# Editing a minibinder against a Pediococcus sugar transporter subunit

Our target was the PTS sugar transporter subunit IIA from Pediococcus.

Target sequence: MDSDVKCAAFIDVKVAPQKEAALATTAELLANQWSIDGKELYTSFVNREAESSTGFGDGIAIPHAKVSGLEAPVVGILTYADPVEWAAIDEQPVSLAIALIVPTKADQVHLRLLSKLARKLVDHDYAEGLRRSAHDAAQLTKQVQQALAE

Starting binder: DDEELEEEIEELEEEFEKIEAFFDADYEGFSEEEREEFEEFAEKLFEQAKEVKEAYKESKDDEFKEVIKLIFANAMLIIELANYFEEKEKEKNQ

Backbone model:
Amino acid sequence: MDSDVKCAAFIDVKVAPQKEAALATTAELLANQWSIDGKELYTSFVNREAESSTGFGDGIAIPHAKVSGLEAPVVGILTYADPVEWAAIDEQPVSLAIALIVPTKADQVHLRLLSKLARKLVDHDYAEGLRRSAHDAAQLTKQVQQALAE
Amino acid sequence: DDEELEEEIEELEEEFEKIEAFFDADYEGFSEEEREEFEEFAEKLFEQAKEVKEAYKESKDDEFKEVIKLIFANAMLIIELANYFEEKEKEKNQ
């Protein structure tokens, strides 16, 4: 598996401050980016969030989904213009989402990539670095791709 | 207590590695015994989460934040692994 995962970053995305609205906009943007079914993507995000929040803390969430029609994993990176309530573990609202989207049959790749992201986000300095780069799409992309390659 | 917290961080990282080992196992090699072992392991993690969360409420030490995030990371991966096992069970019954 190539560790160079395709990423796209969207800066200052305007959404209502509710998780469902943020996920709907996120799904729409990413579905357009990679030509995947937006309704399927949104449903997959919401179904996963219903199990437990993906709000990791420090203003960061990692919504994730499996979708049909995708050939390889992709990652969307979004900063929200206004913080979004996500029921995160530290009860802070979310301003940065790292959305991991994988093919429906890529269970092991899904788990491995999610594990790499989660491991890095435990590191406060890494999480702070992402937030400090919230205005720079290229830098955010680079930092996330580096975490996924590790 | 820094020494106690360091020990819990190391334990959580070892548990994280165990979860990753389940990812690497051959799907055809999973047994009922291995699945039961995973469930007992998950229960242990949730008990640890309770203890660390109480300790954080008392100290508000930033190192407890790191431990809580490690617990959350482990719990998130357990959820995904549980969903994976359920999908494999459905495939067996088709």

Every structure and every effect on binding I describe was inferred from computed predictions, not measured.

## Round 1: A73D

Once A73D was made, the predicted interaction with the target was severely undermined. Ala73, on the binder's third helix, had rested against the target's Phe56, and with aspartate there the binder could not be placed reliably. Presumably a charge suited that hydrophobic spot poorly.

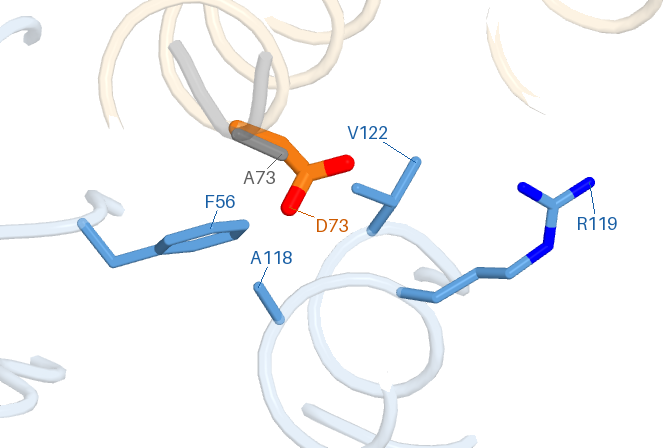
A73D near the target's Phe56 and Val122, with the old side chain gray, the new one orange and target residues blue. Here and below, any dashes link polar atoms that lie close in one sampled model; some don't hold up in repeat predictions, and the text doesn't count them.

## Round 2: A73Q

The predicted effect of A73Q was much weaker binding. Again, the contact with the target's Phe56 gave way to an uncertain binding mode. Glutamine is uncharged, so I suspect both replacements were too large or too polar.

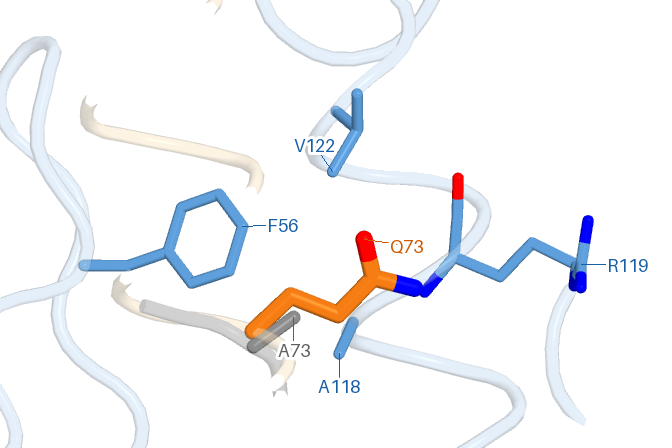
A73Q near the target's Phe56, Ala118, Arg119 and Val122.

## Round 3: E80D

I'd call E80D a big winner for predicted binding. On the third helix, Glu80 had formed a salt bridge with the target's Arg48 and hydrogen bonds with its His64 and His110. Aspartate kept these, and nestled against Arg48 and His64 instead of the target's Leu111 and Leu114. The shorter acid probably fitted this polar cluster better. This became the parent sequence, the basis for further edits.

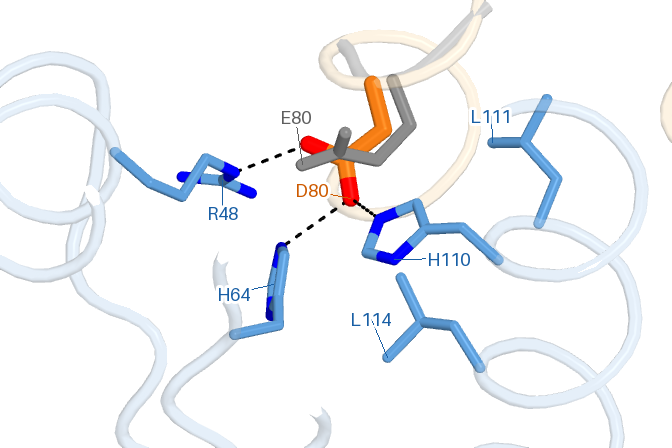
E80D among the target's Arg48, His64 and His110.

## Round 4: F23M, F72Y, L81A and E91N

With F23M, F72Y, L81A and E91N, the modelled grip on the target was far looser than before. The binder's Tyr72 added hydrogen bonds to the target backbone at Ser53 and Thr54. But its Met23 kept only the target's Leu111, losing Gln108, Arg112 and Ser115. The binder's Ala81 hardly reached that leucine, and its Asn91 gave up a salt bridge to the target's Lys105. I couldn't blame any single edit.

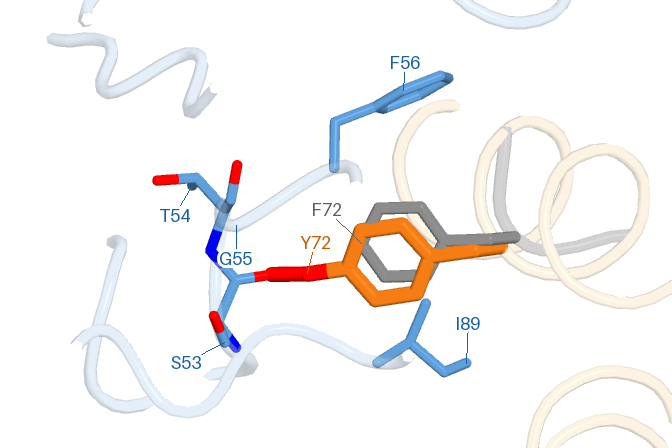
F72Y beside the target's Ser53, Thr54, Phe56 and Ile89.

## Round 5: E20H

Once E20H was made on the first helix, the computed interaction was badly undermined. Histidine kept the hydrogen bond to the target's Ser115 and reached its Lys116 and Arg119. Although new salt bridges formed elsewhere, the binder's Glu13 and Asp24 lost theirs to the target's Arg119 and Arg112. This basic stretch may prefer an acid opposite it.

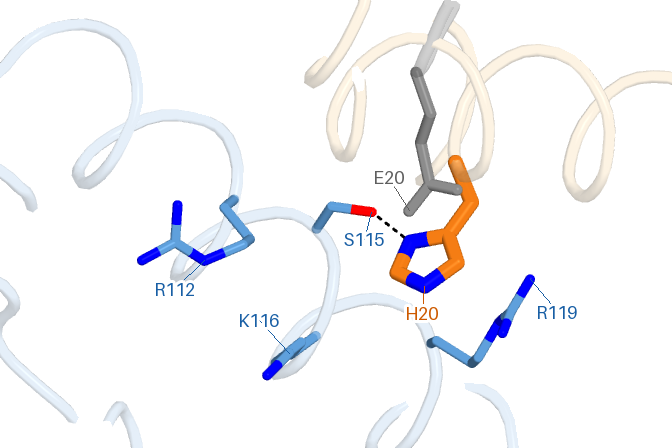
E20H facing the target's Arg112, Ser115, Lys116 and Arg119.

## Round 6: F72I

The predicted effect of F72I was weaker binding. Phe72, on the third helix, had lain against the target's loop residues Gly55, Phe56 and Ile89. Isoleucine lost Gly55, perhaps because a branched side chain covered that backbone less well than a flat ring.

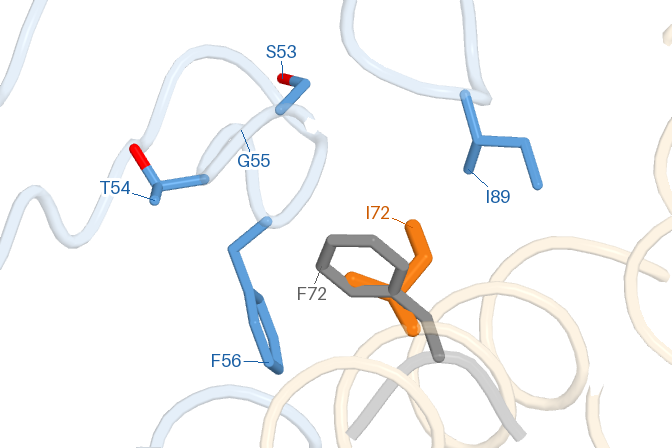
F72I beside the target's Gly55, Phe56 and Ile89.

## Round 7: F16P

I'd call F16P a heavy loser for predicted binding. The binder's Phe16 had leaned on the target's Arg119, which proline only grazed, and its Glu13 lost a salt bridge to that arginine. Losing the ring probably mattered, and proline may also have strained the first helix.

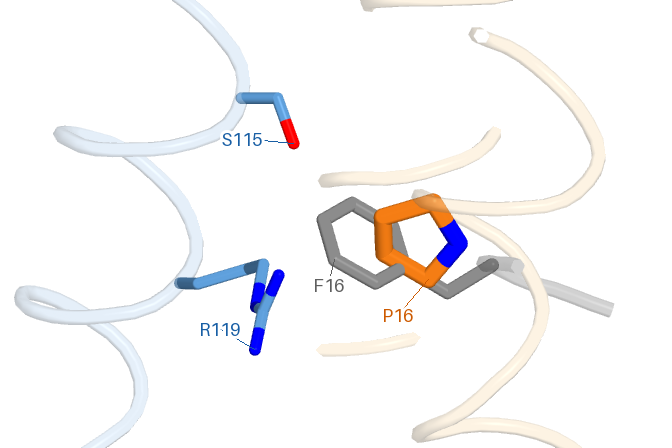
F16P opposite the target's Ser115 and Arg119.

## Round 8: E66K

The E66K variant's predicted grip was tighter than before. Both side chains reached from the third helix to the target's Val122, while the binder's Lys53 gained contact with the target's Ile89. Reversing a charge may have helped this very acidic binder, though the local contacts didn't show how. This became the parent sequence.

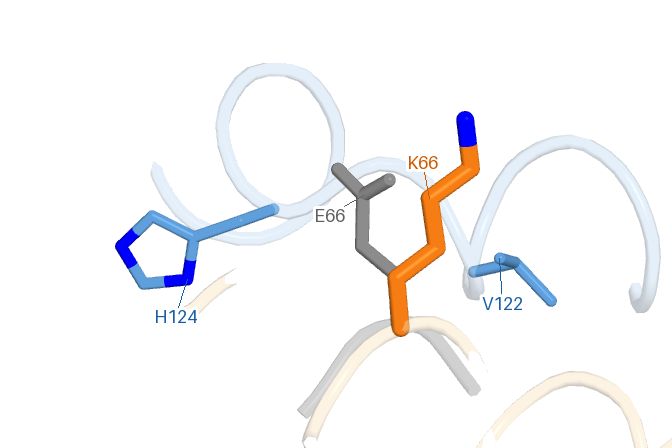
E66K near the target's Val122 and His124.

## Round 9: K57P

Once K57P was made, the modelled interaction stayed about as in the parent sequence. Lys57, on the second helix, had formed a salt bridge with the target's Glu91, whereas proline found no lasting partner. That bridge seemed dispensable, but the edit was not kept.

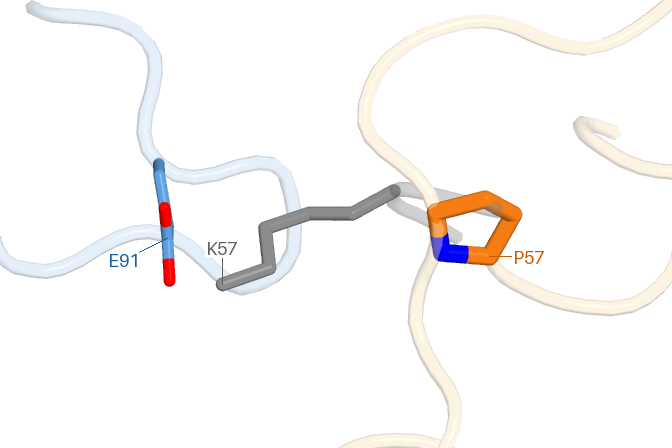
K57P beside the target's Glu91.

## Round 10: R35K, E51V, K53N and F72I

The expected effect of R35K, E51V, K53N and F72I together was stronger binding. On the second helix, positions 35 and 51 had no steady hold on the target before or after, while Asn53 met the target's Asp90 in place of Ala87 and Ile89. The binder's Ile72 kept the target's Phe56 and Ile89 but lost Thr54 and Gly55.

Elsewhere, the binder's Phe16 gained the target's Ala118, and its Phe46 gained the target's Ser52 and Ile89. Since F72I alone had hurt an earlier parent sequence, the other changes may have compensated. All four edits were carried forward.

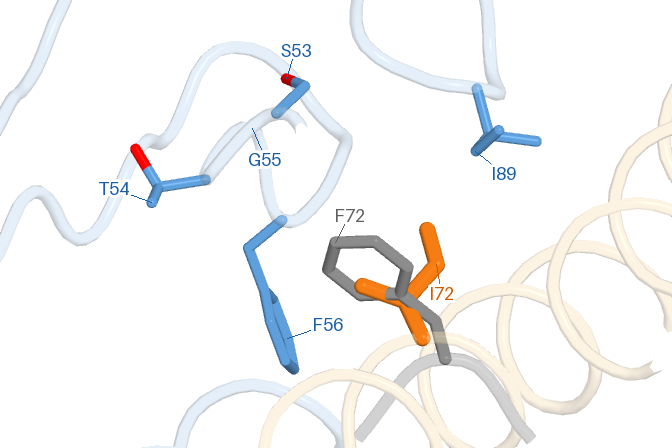
F72I near the target's Thr54, Gly55, Phe56 and Ile89.

## Round 11: F23L

I'd call F23L a loser for modelled binding. From the first helix, Phe23 had spanned the target's Leu111, Arg112 and Ser115. Leucine's backbone still hydrogen-bonded to the target's Gln108, but its side chain covered only Leu111, suggesting that hydrophobicity alone wasn't enough.

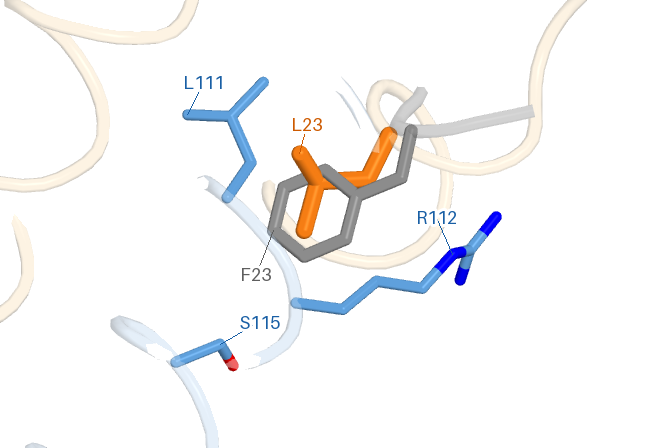
F23L against the target's Leu111, Arg112 and Ser115.

## Round 12: F23W, K50E, K66L and L81A

With F23W, K50E, K66L and L81A, the computed grip was much looser. The binder's Trp23 lost the target's Arg112 and Ser115. Its Glu50, Leu66 and Ala81 only skimmed the target's Ile89, Val122 and Leu111, respectively, where their predecessors had sat snugly. Thinner packing across the interface was a plausible cause, with no edit isolated.

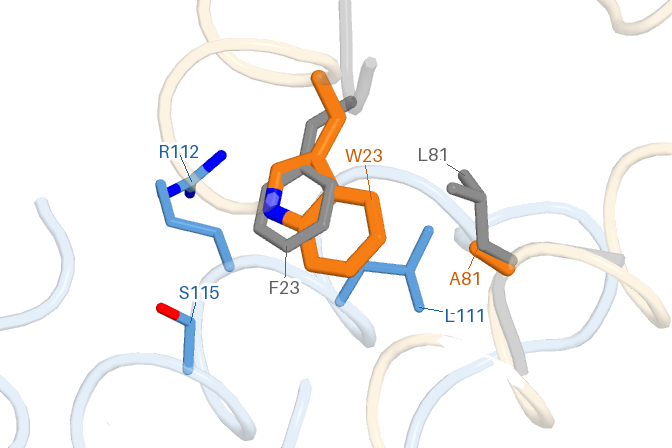
F23W and L81A near the target's Leu111, Arg112 and Ser115.

## Round 13: Q48L

Once Q48L was made, the predicted interaction was undermined. Neither residue at this second-helix position steadily touched the target. The binder's Phe16 slipped off the target's Ala118, but the contacts offered no clear explanation.

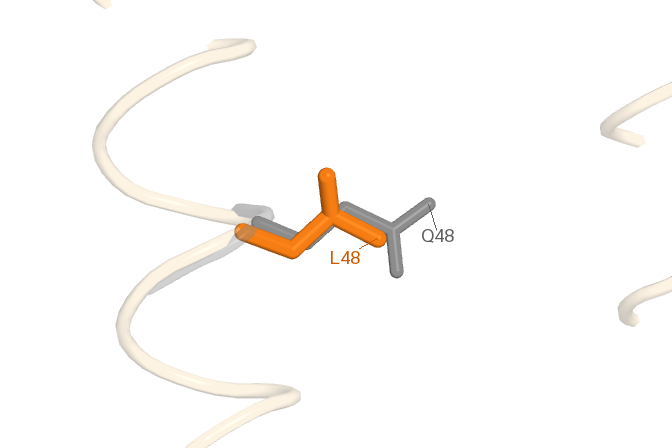
Q48L, with no target residue near enough to draw.

## Round 14: F16V

The predicted effect of F16V was far weaker binding. The binder's Phe16 had covered the target's Ser115, Ala118 and Arg119, a surface valine scarcely reached. Both valine and proline had now fared badly here, which pointed to a need for the large ring.

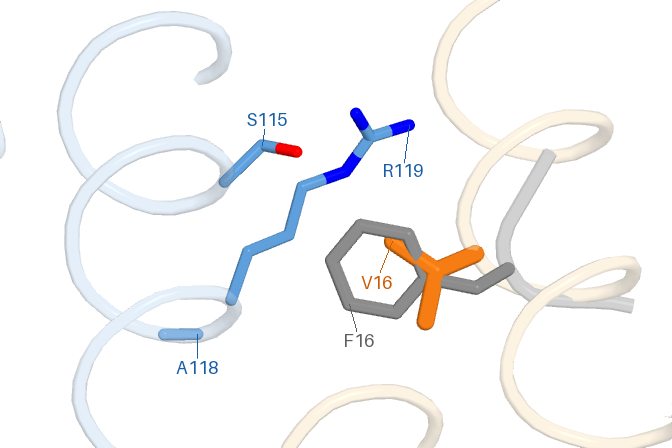
F16V opposite the target's Ser115, Ala118 and Arg119.

## Round 15: N74A

I'd call N74A a loser for computed binding. This third-helix position had no stable target contact either way, though the binder's Phe16 again left the target's Ala118. Asparagine might have supported the binder's own fold, but that is a guess.

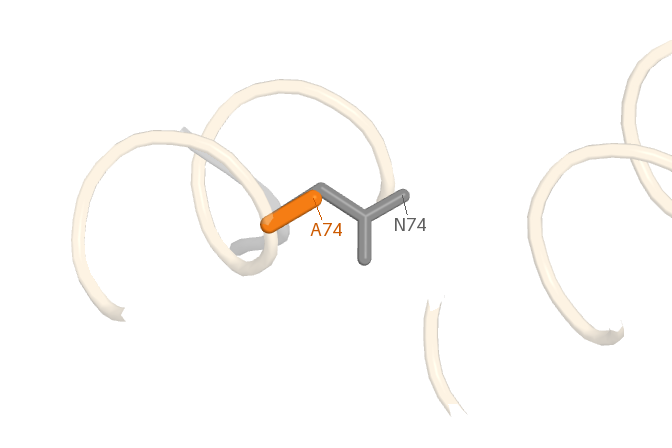
N74A, with no target residue within drawing range.

## Round 16: F46L

The F46L variant's modelled grip was hardly tighter or looser than before. On the second helix, leucine kept phenylalanine's contact with the target's Ile89 and dropped the one with Ser52. A smaller hydrophobic residue apparently sufficed, but the parent sequence stayed unchanged.

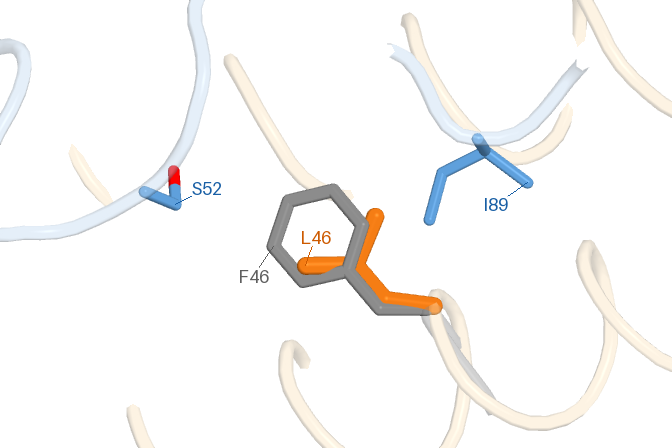
F46L near the target's Ser52 and Ile89.

## Round 17: F23Y

Once F23Y was made, the expected interaction was weakened. Tyrosine retained phenylalanine's contacts with the target's Gln108, Leu111, Arg112 and Ser115, but the binder's Leu81 came away from Leu111. Perhaps the added hydroxyl disturbed a close fit.

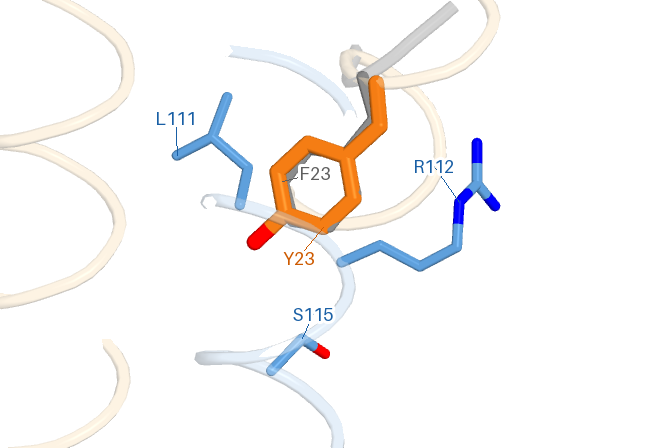
F23Y against the target's Leu111, Arg112 and Ser115.

## Round 18: L70M

L70M was predicted to give neither stronger nor weaker binding. Both side chains reached from the third helix to the target's Val122, so either hydrophobic shape seemed acceptable. The parent sequence kept leucine.

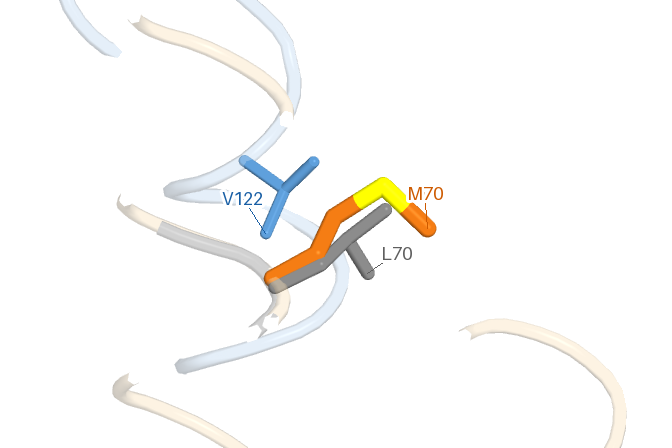
L70M beside the target's Val122.

## What this target wants from a binder

The best design came from round 10 and carried R35K, E51V, K53N, E66K, F72I and E80D. It was predicted to bind far better than the start, with a confidently modelled interface.

Final binder: DDEELEEEIEELEEEFEKIEAFFDADYEGFSEEEKEEFEEFAEKLFEQAKVVNEAYKESKDDEFKKVIKLIIANAMLIIDLANYFEEKEKEKNQ

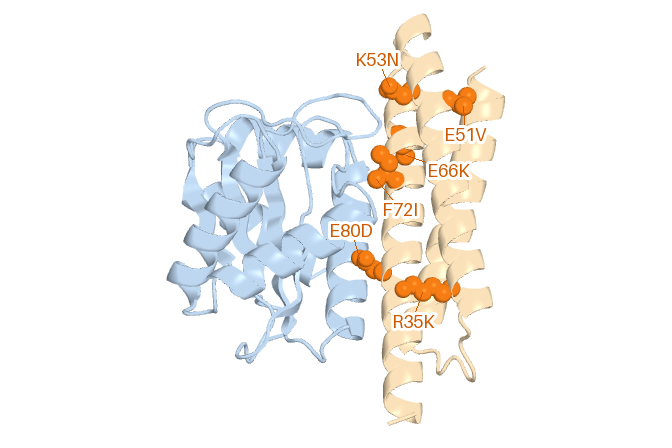
The final complex, with the target pale blue, the binder pale orange and side chains that differ from the start as orange spheres.

On the binder's first helix, the predictions favored phenylalanine at 16 and 23, lying along the target helix from Leu111 to Arg119. Beside them, the binder's acidic Glu20 and Asp24 paired with the target's Arg119 and Arg112.

On the third helix, they favored a small alanine at 73 against the target's Phe56, and a short acid at 80 among the target's Arg48, His64 and His110, the largest gain. Lysine beat glutamate at binder position 66. Leucine at 81 looked worth keeping, although it was only changed alongside other edits, and isoleucine at 72 succeeded only in company. Binder positions 46, 57 and 70 tolerated the replacements tried.

Going by these predictions, I would avoid larger polar residues at binder position 73, histidine at 20, and replacing the phenylalanines at 16 and 23. Nor would I assume that positions without target contacts, such as 48 and 74, are free to change.